# Substitutions in an antibody Fv against an archaeal DUF1653 protein

The site on this archaeal DUF1653 domain-containing protein poses a mixed chemical problem. Nonpolar side chains lie among charged ones, beside a tail rich in proline and glycine, so an antibody must cover hydrophobic surface without stranding polar groups. All structures and binding outcomes here are computed, and none is measured.

Target: MEEIKRGIYRDYKGALYMVICVAKYSENLEELVVYKATIGDWNIWAKPKCKFLEEIAVNGKKVPRYKYDGPIPGSR

Starting Fv: VH: QVQLVQSGSELKKPGASVKVSCKASEYTFTDESMNWVKQAPGQGFEWMGWINTESGNPTYAQGFTGRFVFSLDTSVSTAYLQISSLKAEDTATYYCANMVKYAFAYWGQGTTVTVSS VL: DVVMTQTPPSLPVNPGEPASISCRSSQSLTDILGDTYLHWYLQKPGQSPQLLIYKASNGFSGVPDRFSGSGSGTDFTLKISWVEAEDVGVYFCSQSMQFPFTFGGGTKLEIK

A model of the two together, with the target as the first chain:
């Protein structure tokens, strides 16, 4: 099982997201990636780990939905 | 105490390139990302992005995804900002800065790049 | 982008008098956990900026107690309980809640 790094991720459009942690959904133990968007809204979101790690088709080419882009600034 | 010492000010012509250095001391260089901030004459600040000093992965703010390159030489604890194809609008003072508690706690002294014909 | 609006743009003050600077953000800078990502800086003439207040109300190391910050959400205030000659310069607020990190336009503090 791949480990999710905490930090900044970039989607294929260039938008940045901050991964805070990985939680377990108490009802079925599914792992959820907990993150916040960096654009327009500070809500905290959760996404199934497999969906967070999936590849998507962009212009006929498979790319990661979210690519790790480094640690959160000032958090170290 | 953390110190960030930048290279000296430069006078350049349009179309040239410049490479600004920022040498860090009094802390472990790879422990904190290095940010770059632009201050145009008589104006406020514009965050340009940062570079992860452990991995070397840069992150650029949207207005700085083209002619601007962040790089490192970890052997001398130094971060670099390179600007290619210089334009008059690049005339500014450029700062390197470290963040602590999500604020820019430590700043270099600034490097003024002047672009004129 | 989060727009940071400072008022006033210029603030002439007599030595020994209080000063107050306002910063307003276009979006809340206070997250659901109650943390606030608003910071204050001073740029003295000919110098690089220095951090005064982080996370709205916390004085940075070495900053005199006469500097204080307050506010949450979208409205923030920096207060100087009495102004000294060494306080002249341009004061900036900034936010680090969302990318890109953005700064206010500045408030120039001058001695009358």

Numbering is sequential along each chain and follows no antibody scheme. Residues marked heavy or light are the antibody's, and all others are the target's. Each variant is compared with the reference, the best design so far.

At the start, heavy W50, M99 and Y102 cover target I8, I72 and P73. Light I32 and M97 meet target W42, while light F99 lies against I8, L16, M18 and T38.

## 1. Heavy E32, N57, M99 and Y102

Given heavy E32→Y, N57→E, M99→L and Y102→L, the variant is expected to fall short of the reference in binding. No reliable pose emerges. In the reference, heavy E32 and N57 are peripheral, whereas the CDR-H3 residues M99 and Y102 cover target P73 and I72. Leucine may fit there less well, but no substitution is isolated.

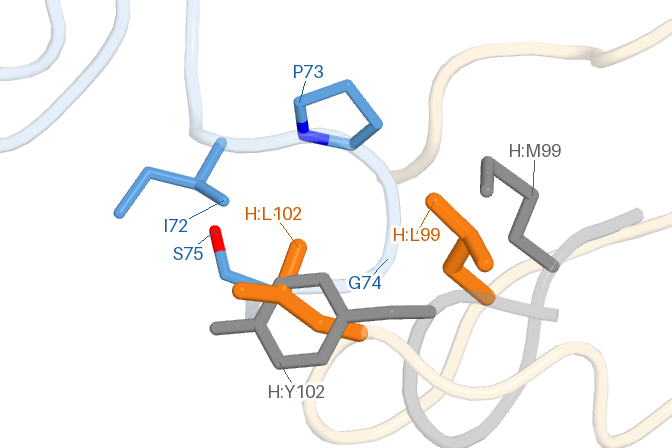
Heavy Y102→L and M99→L near target I72 and P73, with old side chains gray, new ones orange and target residues blue. Dashes in these pictures mark polar contacts in a single prediction; the text goes by what most predictions agree on, which may be fewer bonds.

## 2. Heavy K101, light M97 and F99

Predicted affinity after heavy K101→Q with light M97→H and F99→L stands about level with that of the reference. The pose shifts. In CDR-L3, L99 only grazes target L16, giving up the phenylalanine's broad contact, and H97 trades packing on W42 for hydrogen bonds to K36. Heavy Q101 gains a backbone bond with G74. Polar gains may offset lost packing, and the reference stays.

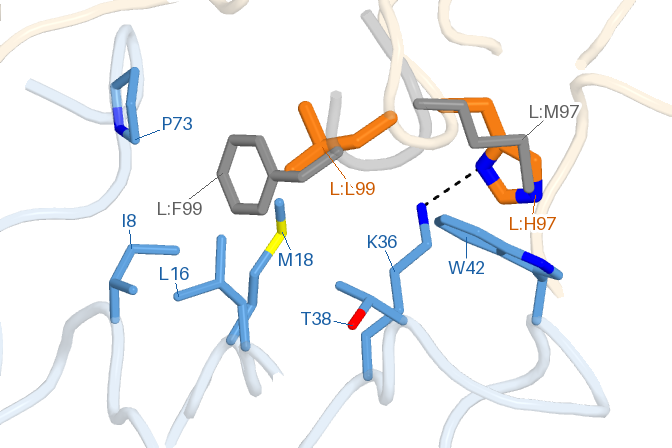
Light F99→L and M97→H with target I8, L16, K36 and W42.

## 3. Light Q27

The light Q27→W variant should bind far more tightly than the reference. The CDR-L1 glutamine has no stable partner, whereas tryptophan lies against target W42, which light M97 no longer covers. Contact between two large indole rings plausibly buries much more nonpolar surface. This variant becomes the reference.

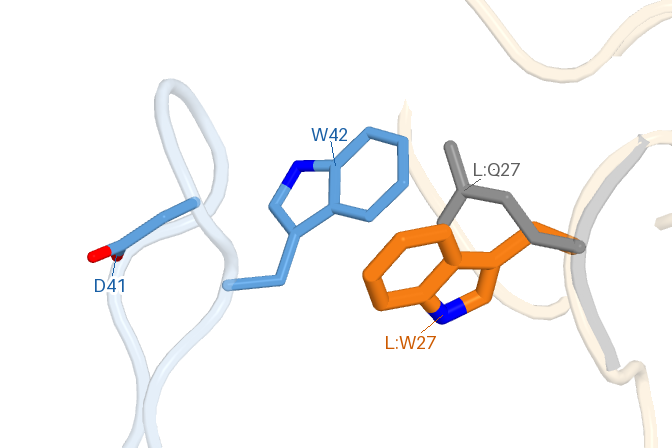
Light Q27→W near target D41 and W42, with the old binder laid onto the new pose.

## 4. Light F101

Of the reference and the light F101→Y variant, neither is predicted to be the clearly better binder. The CDR-L3 phenylalanine only brushes target P73. Tyrosine hydrogen-bonds to its backbone, and heavy M99 gains contact with G74. The new bond may merely repay the hydroxyl's lost hydration, and phenylalanine is retained.

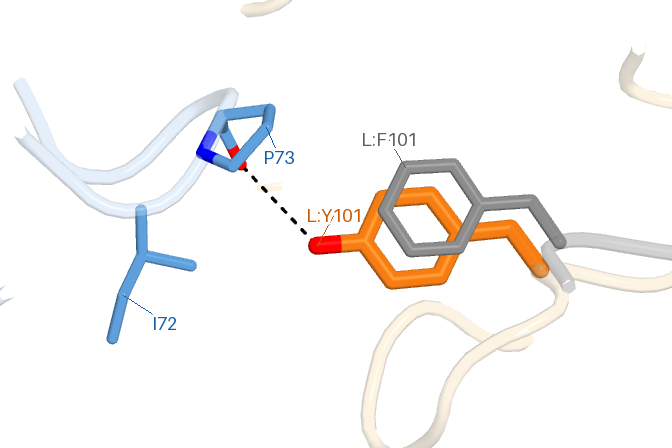
Light F101→Y beside target I72 and P73.

## 5. Heavy E32 and M99, light Q98 and F99

For the complex, heavy E32→D and M99→I with light Q98→L and F99→M form a strongly affinity-reducing change in the model. No dependable pose is found. In the reference, heavy E32 pairs with target R76 and heavy M99 covers P73, while light Q98 meets W42 and light F99 meets I8, M18 and T38. A shorter acid and reshaped nonpolar side chains could disturb several patches at once.

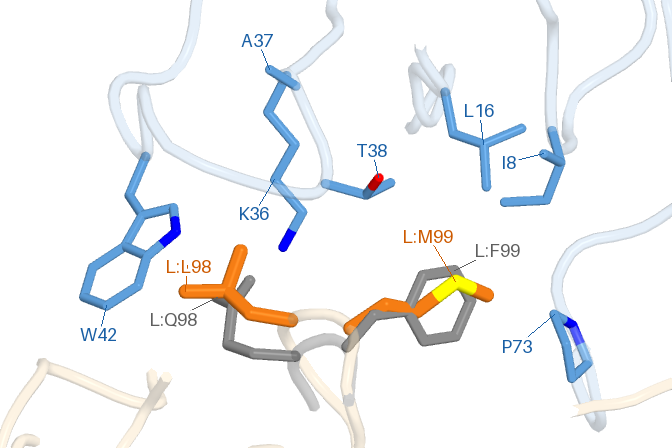
Light F99→M and Q98→L with target I8, T38 and W42.

## 6. Heavy D31 and P58, light Q98 and F99

Given heavy D31→W and P58→L with light Q98→Y and F99→Y, the variant is expected to fall far short of the reference. Its placement is again unresolved. Heavy D31 originally makes a backbone hydrogen bond to target R76, and heavy P58 skims R10. Adjacent tyrosines may crowd CDR-L3 or push a hydroxyl against I8 and M18, although the heavy substitutions could also be responsible.

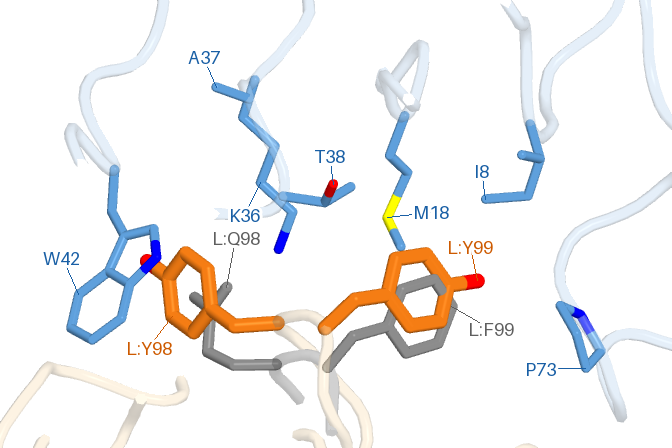
Light F99→Y and Q98→Y with target I8, M18, T38 and W42.

## 7. Heavy W50, N52, T59 and K101

Computed affinity after heavy W50→Y, N52→Y, T59→V and K101→E stands above that of the reference. In CDR-H2, Y50 keeps the contact with target P73, Y52 exchanges a hydrogen bond to the D69 backbone for packing on G70 and P71, and V59 exchanges one to R10 for packing on L16. Heavy E101 keeps the backbone bond with G74.

Nearby, heavy N57 takes over the D69 bond and heavy S33 and M99 gain contacts with the tail, though light F99 leaves M18. More nonpolar coverage with backbone bonding preserved may explain the gain. All four substitutions enter the reference.

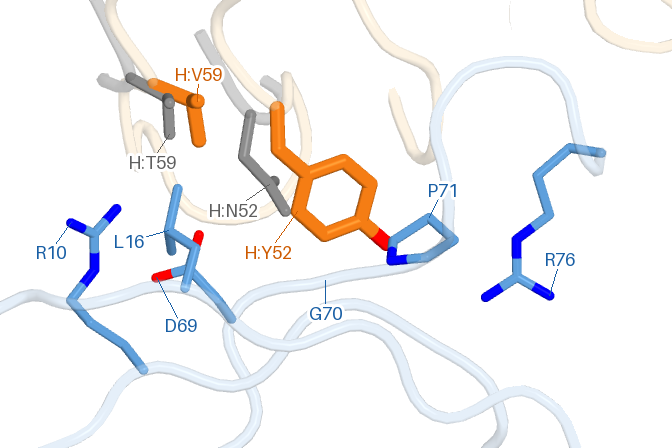
Heavy N52→Y and T59→V with target R10, L16, D69, G70 and P71.

## 8. Heavy D31, Y50, P58 and E101

The variant with heavy D31→Y, Y50→L, P58→E and E101→L should bind less tightly than the reference. Heavy Y31 loses the aspartate's salt bridge to target R76, while the other three positions keep their contacts. Heavy E32 gains contacts with P71 and G74, but heavy S33, M99 and Y102 lose packing along the tail. The missing charge pair and looser coverage are both plausible causes.

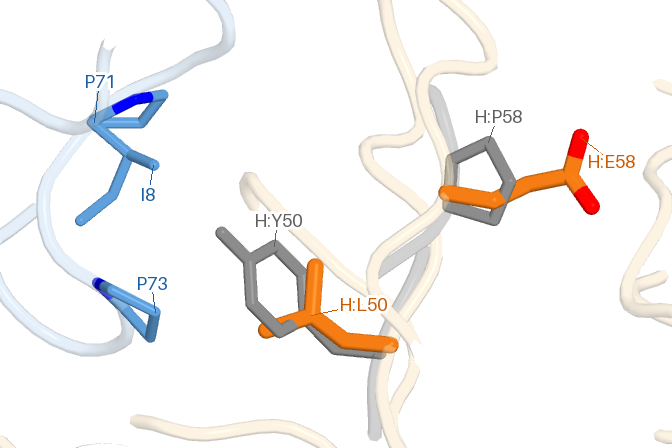
Heavy Y50→L and P58→E with target I8, P71 and P73.

## 9. Heavy D31 and Y102, light W27

Between the reference and a variant with heavy D31→N and Y102→L plus light W27→Q, the better predicted binder is the reference. Neutral heavy N31 loses the salt bridge to target R76. Heavy L102 still holds G74 and S75 but lacks the tyrosine's I72 contact and hydrogen bond to R6. Light Q27 does reach W42 here, with a smaller, more polar side chain. Each change could contribute, despite new tail contacts from heavy E32.

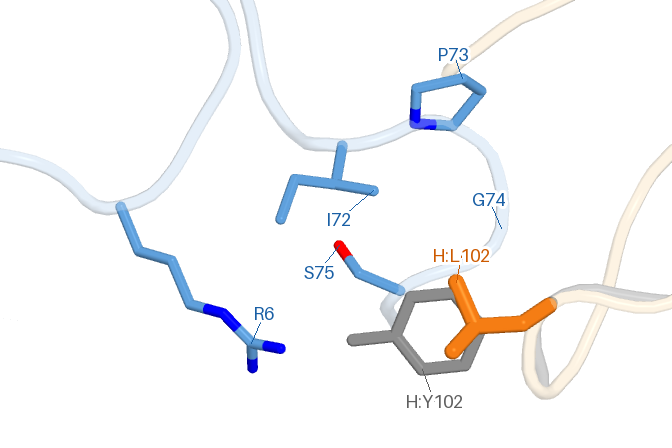
Heavy Y102→L with target R6, I72, G74 and S75.

## 10. Heavy Y52

Heavy Y52→N is modelled as a roughly affinity-neutral change. Packing on target G70 and P71 gives way to the earlier D69 backbone bond, which heavy N57 relinquishes. This reversion suggests that the tyrosine alone does not account for the gain in variant 7. The reference keeps it.

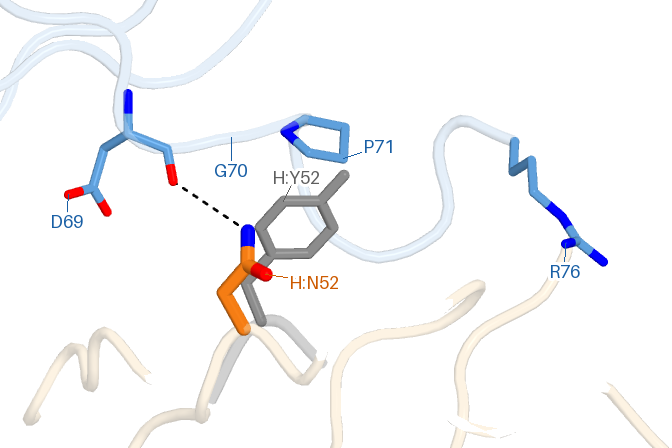
Heavy Y52→N beside target D69, G70 and P71.

## 11. Heavy N57

Given heavy N57→T, the variant is expected to roughly equal the reference. Asparagine hydrogen-bonds to both the backbone and side chain of target D69, which the shorter threonine scarcely reaches. Heavy Y52 gains a bond to the G70 backbone, perhaps in compensation. The reference is unchanged.

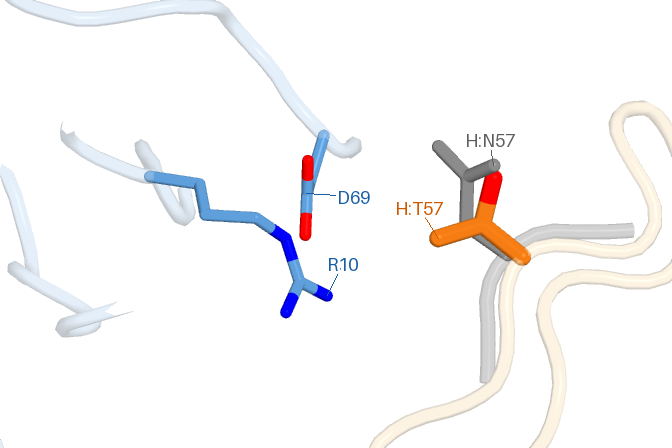
Heavy N57→T near target R10 and D69.

## 12. Heavy S55 and P58, light L33

Predicted affinity after heavy S55→N and P58→V with light L33→F stands above that of the reference. Heavy N55 hydrogen-bonds to the backbone of target D69, which serine only approaches, and heavy V58 preserves the backbone bond to R10. In CDR-L1, F33 extends the leucine's contact from I20 to C21, and heavy Y52 adds a bond to G70. Longer polar reach and a broader nonpolar face may both help. All three substitutions are carried forward.

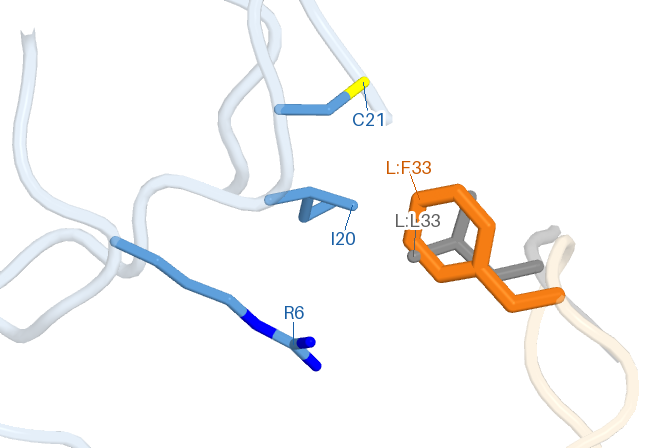
Light L33→F with target R6, I20 and C21.

## 13. Heavy D31

The heavy D31→E variant should bind about as well as the reference. In this pose either acid makes only marginal contact with target R76, so the extra methylene appears to offer little. Light Q98 loses its bond to the T38 backbone without evident cost, and aspartate stays.

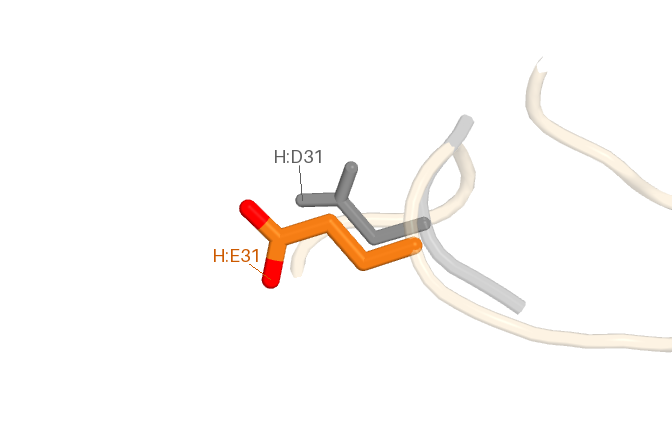
Heavy D31→E, with no target residue close enough to be drawn.

## 14. Heavy Y50

Of the reference and the heavy Y50→R variant, the reference is by far the better predicted binder. This single substitution leaves no credible pose. Tryptophan, tyrosine and leucine all pack on target P73 from this position, so the likely problem is a charged group forced into a nonpolar contact.

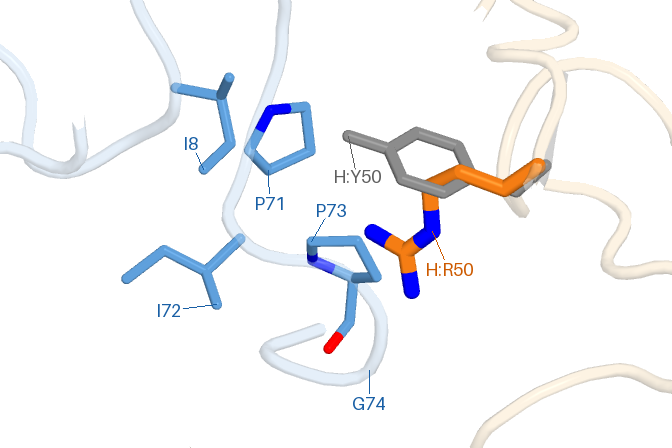
Heavy Y50→R near target I8 and P73, with the variant laid onto the earlier design's pose.

## 15. Heavy Y52

For the complex, heavy Y52→V is computed to be about affinity-neutral. Tyrosine packs along target D69 to P71 and hydrogen-bonds to the G70 and P71 backbone, whereas valine hardly reaches them. These losses do not explain the level outcome, but the result agrees with variant 10 that the position is tolerant. The reference stands.

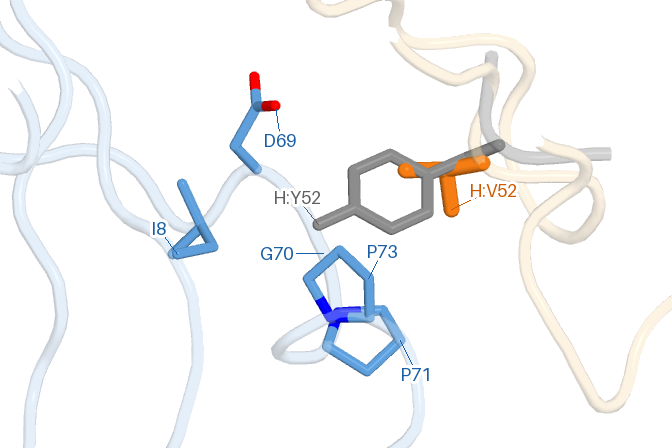
Heavy Y52→V beside target D69, G70 and P71.

## 16. Heavy V58, light D31 and F101

Given heavy V58→L with light D31→N and F101→R, the variant is expected to fall short of the reference. Heavy L58 keeps the backbone bond to target R10, and light N31 loses only a faint contact with R6. Light R101 largely abandons the phenylalanine's packing on P73, and heavy M99 and light F99 also lose tail contacts. Charge beside P73 is again a suspect, although it is not isolated here.

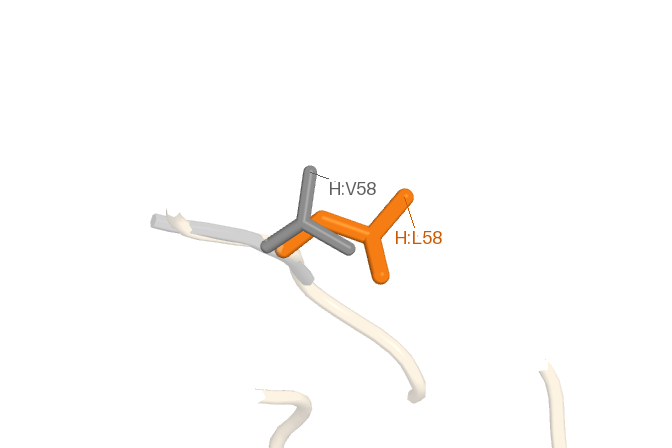
Heavy V58→L, with no target residue close enough to be drawn.

## The final design and what the target favors

The best design is variant 12, predicted to bind far better than the start through a confidently modelled interface. It carries heavy W50→Y, N52→Y, S55→N, P58→V, T59→V and K101→E, with light Q27→W and L33→F.

Final Fv: VH: QVQLVQSGSELKKPGASVKVSCKASEYTFTDESMNWVKQAPGQGFEWMGYIYTENGNVVYAQGFTGRFVFSLDTSVSTAYLQISSLKAEDTATYYCANMVEYAFAYWGQGTTVTVSS VL: DVVMTQTPPSLPVNPGEPASISCRSSWSLTDIFGDTYLHWYLQKPGQSPQLLIYKASNGFSGVPDRFSGSGSGTDFTLKISWVEAEDVGVYFCSQSMQFPFTFGGGTKLEIK

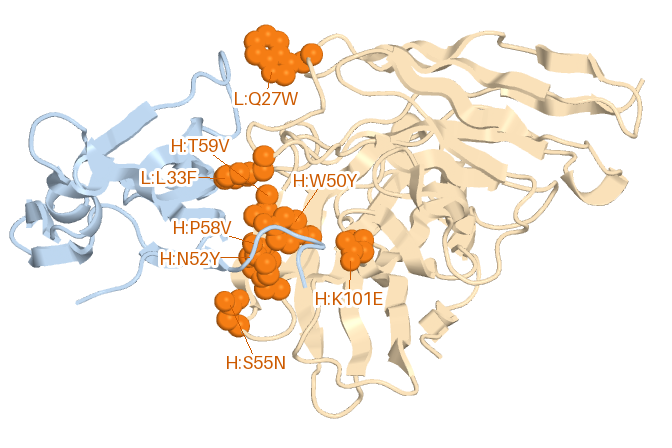
The final complex, with the target pale blue, the binder pale orange and side chains that differ from the start as orange spheres.

The predictions favor a large aromatic at light 27 against target W42, the only gain traced to one substitution. They also favor uncharged, largely nonpolar cover for target P73 from heavy Y50 and M99 and light F99 and F101, with heavy Y102 along I72 to S75. On the strands, light F99 and heavy V59 cover the I8 and L16 patch, and light I32 and F33 cover the I20 and C21 patch, although their individual contributions are unresolved.

Polar anchoring comes largely through backbone. Heavy 101 and 102 bond to target G74 and heavy 58 to R10, each with more than one kind of side chain. Heavy N55 and N57 engage D69, and heavy E54 pairs with R76. Heavy 52 and 57 tolerate smaller residues, so an extra contact need not raise predicted affinity.

The predictions most clearly disfavor arginine at heavy 50 beside target P73. With less certainty, they argue against arginine at light 101, leucine at heavy 102, loss of the acid at heavy 31, and changing light 98 and 99 together.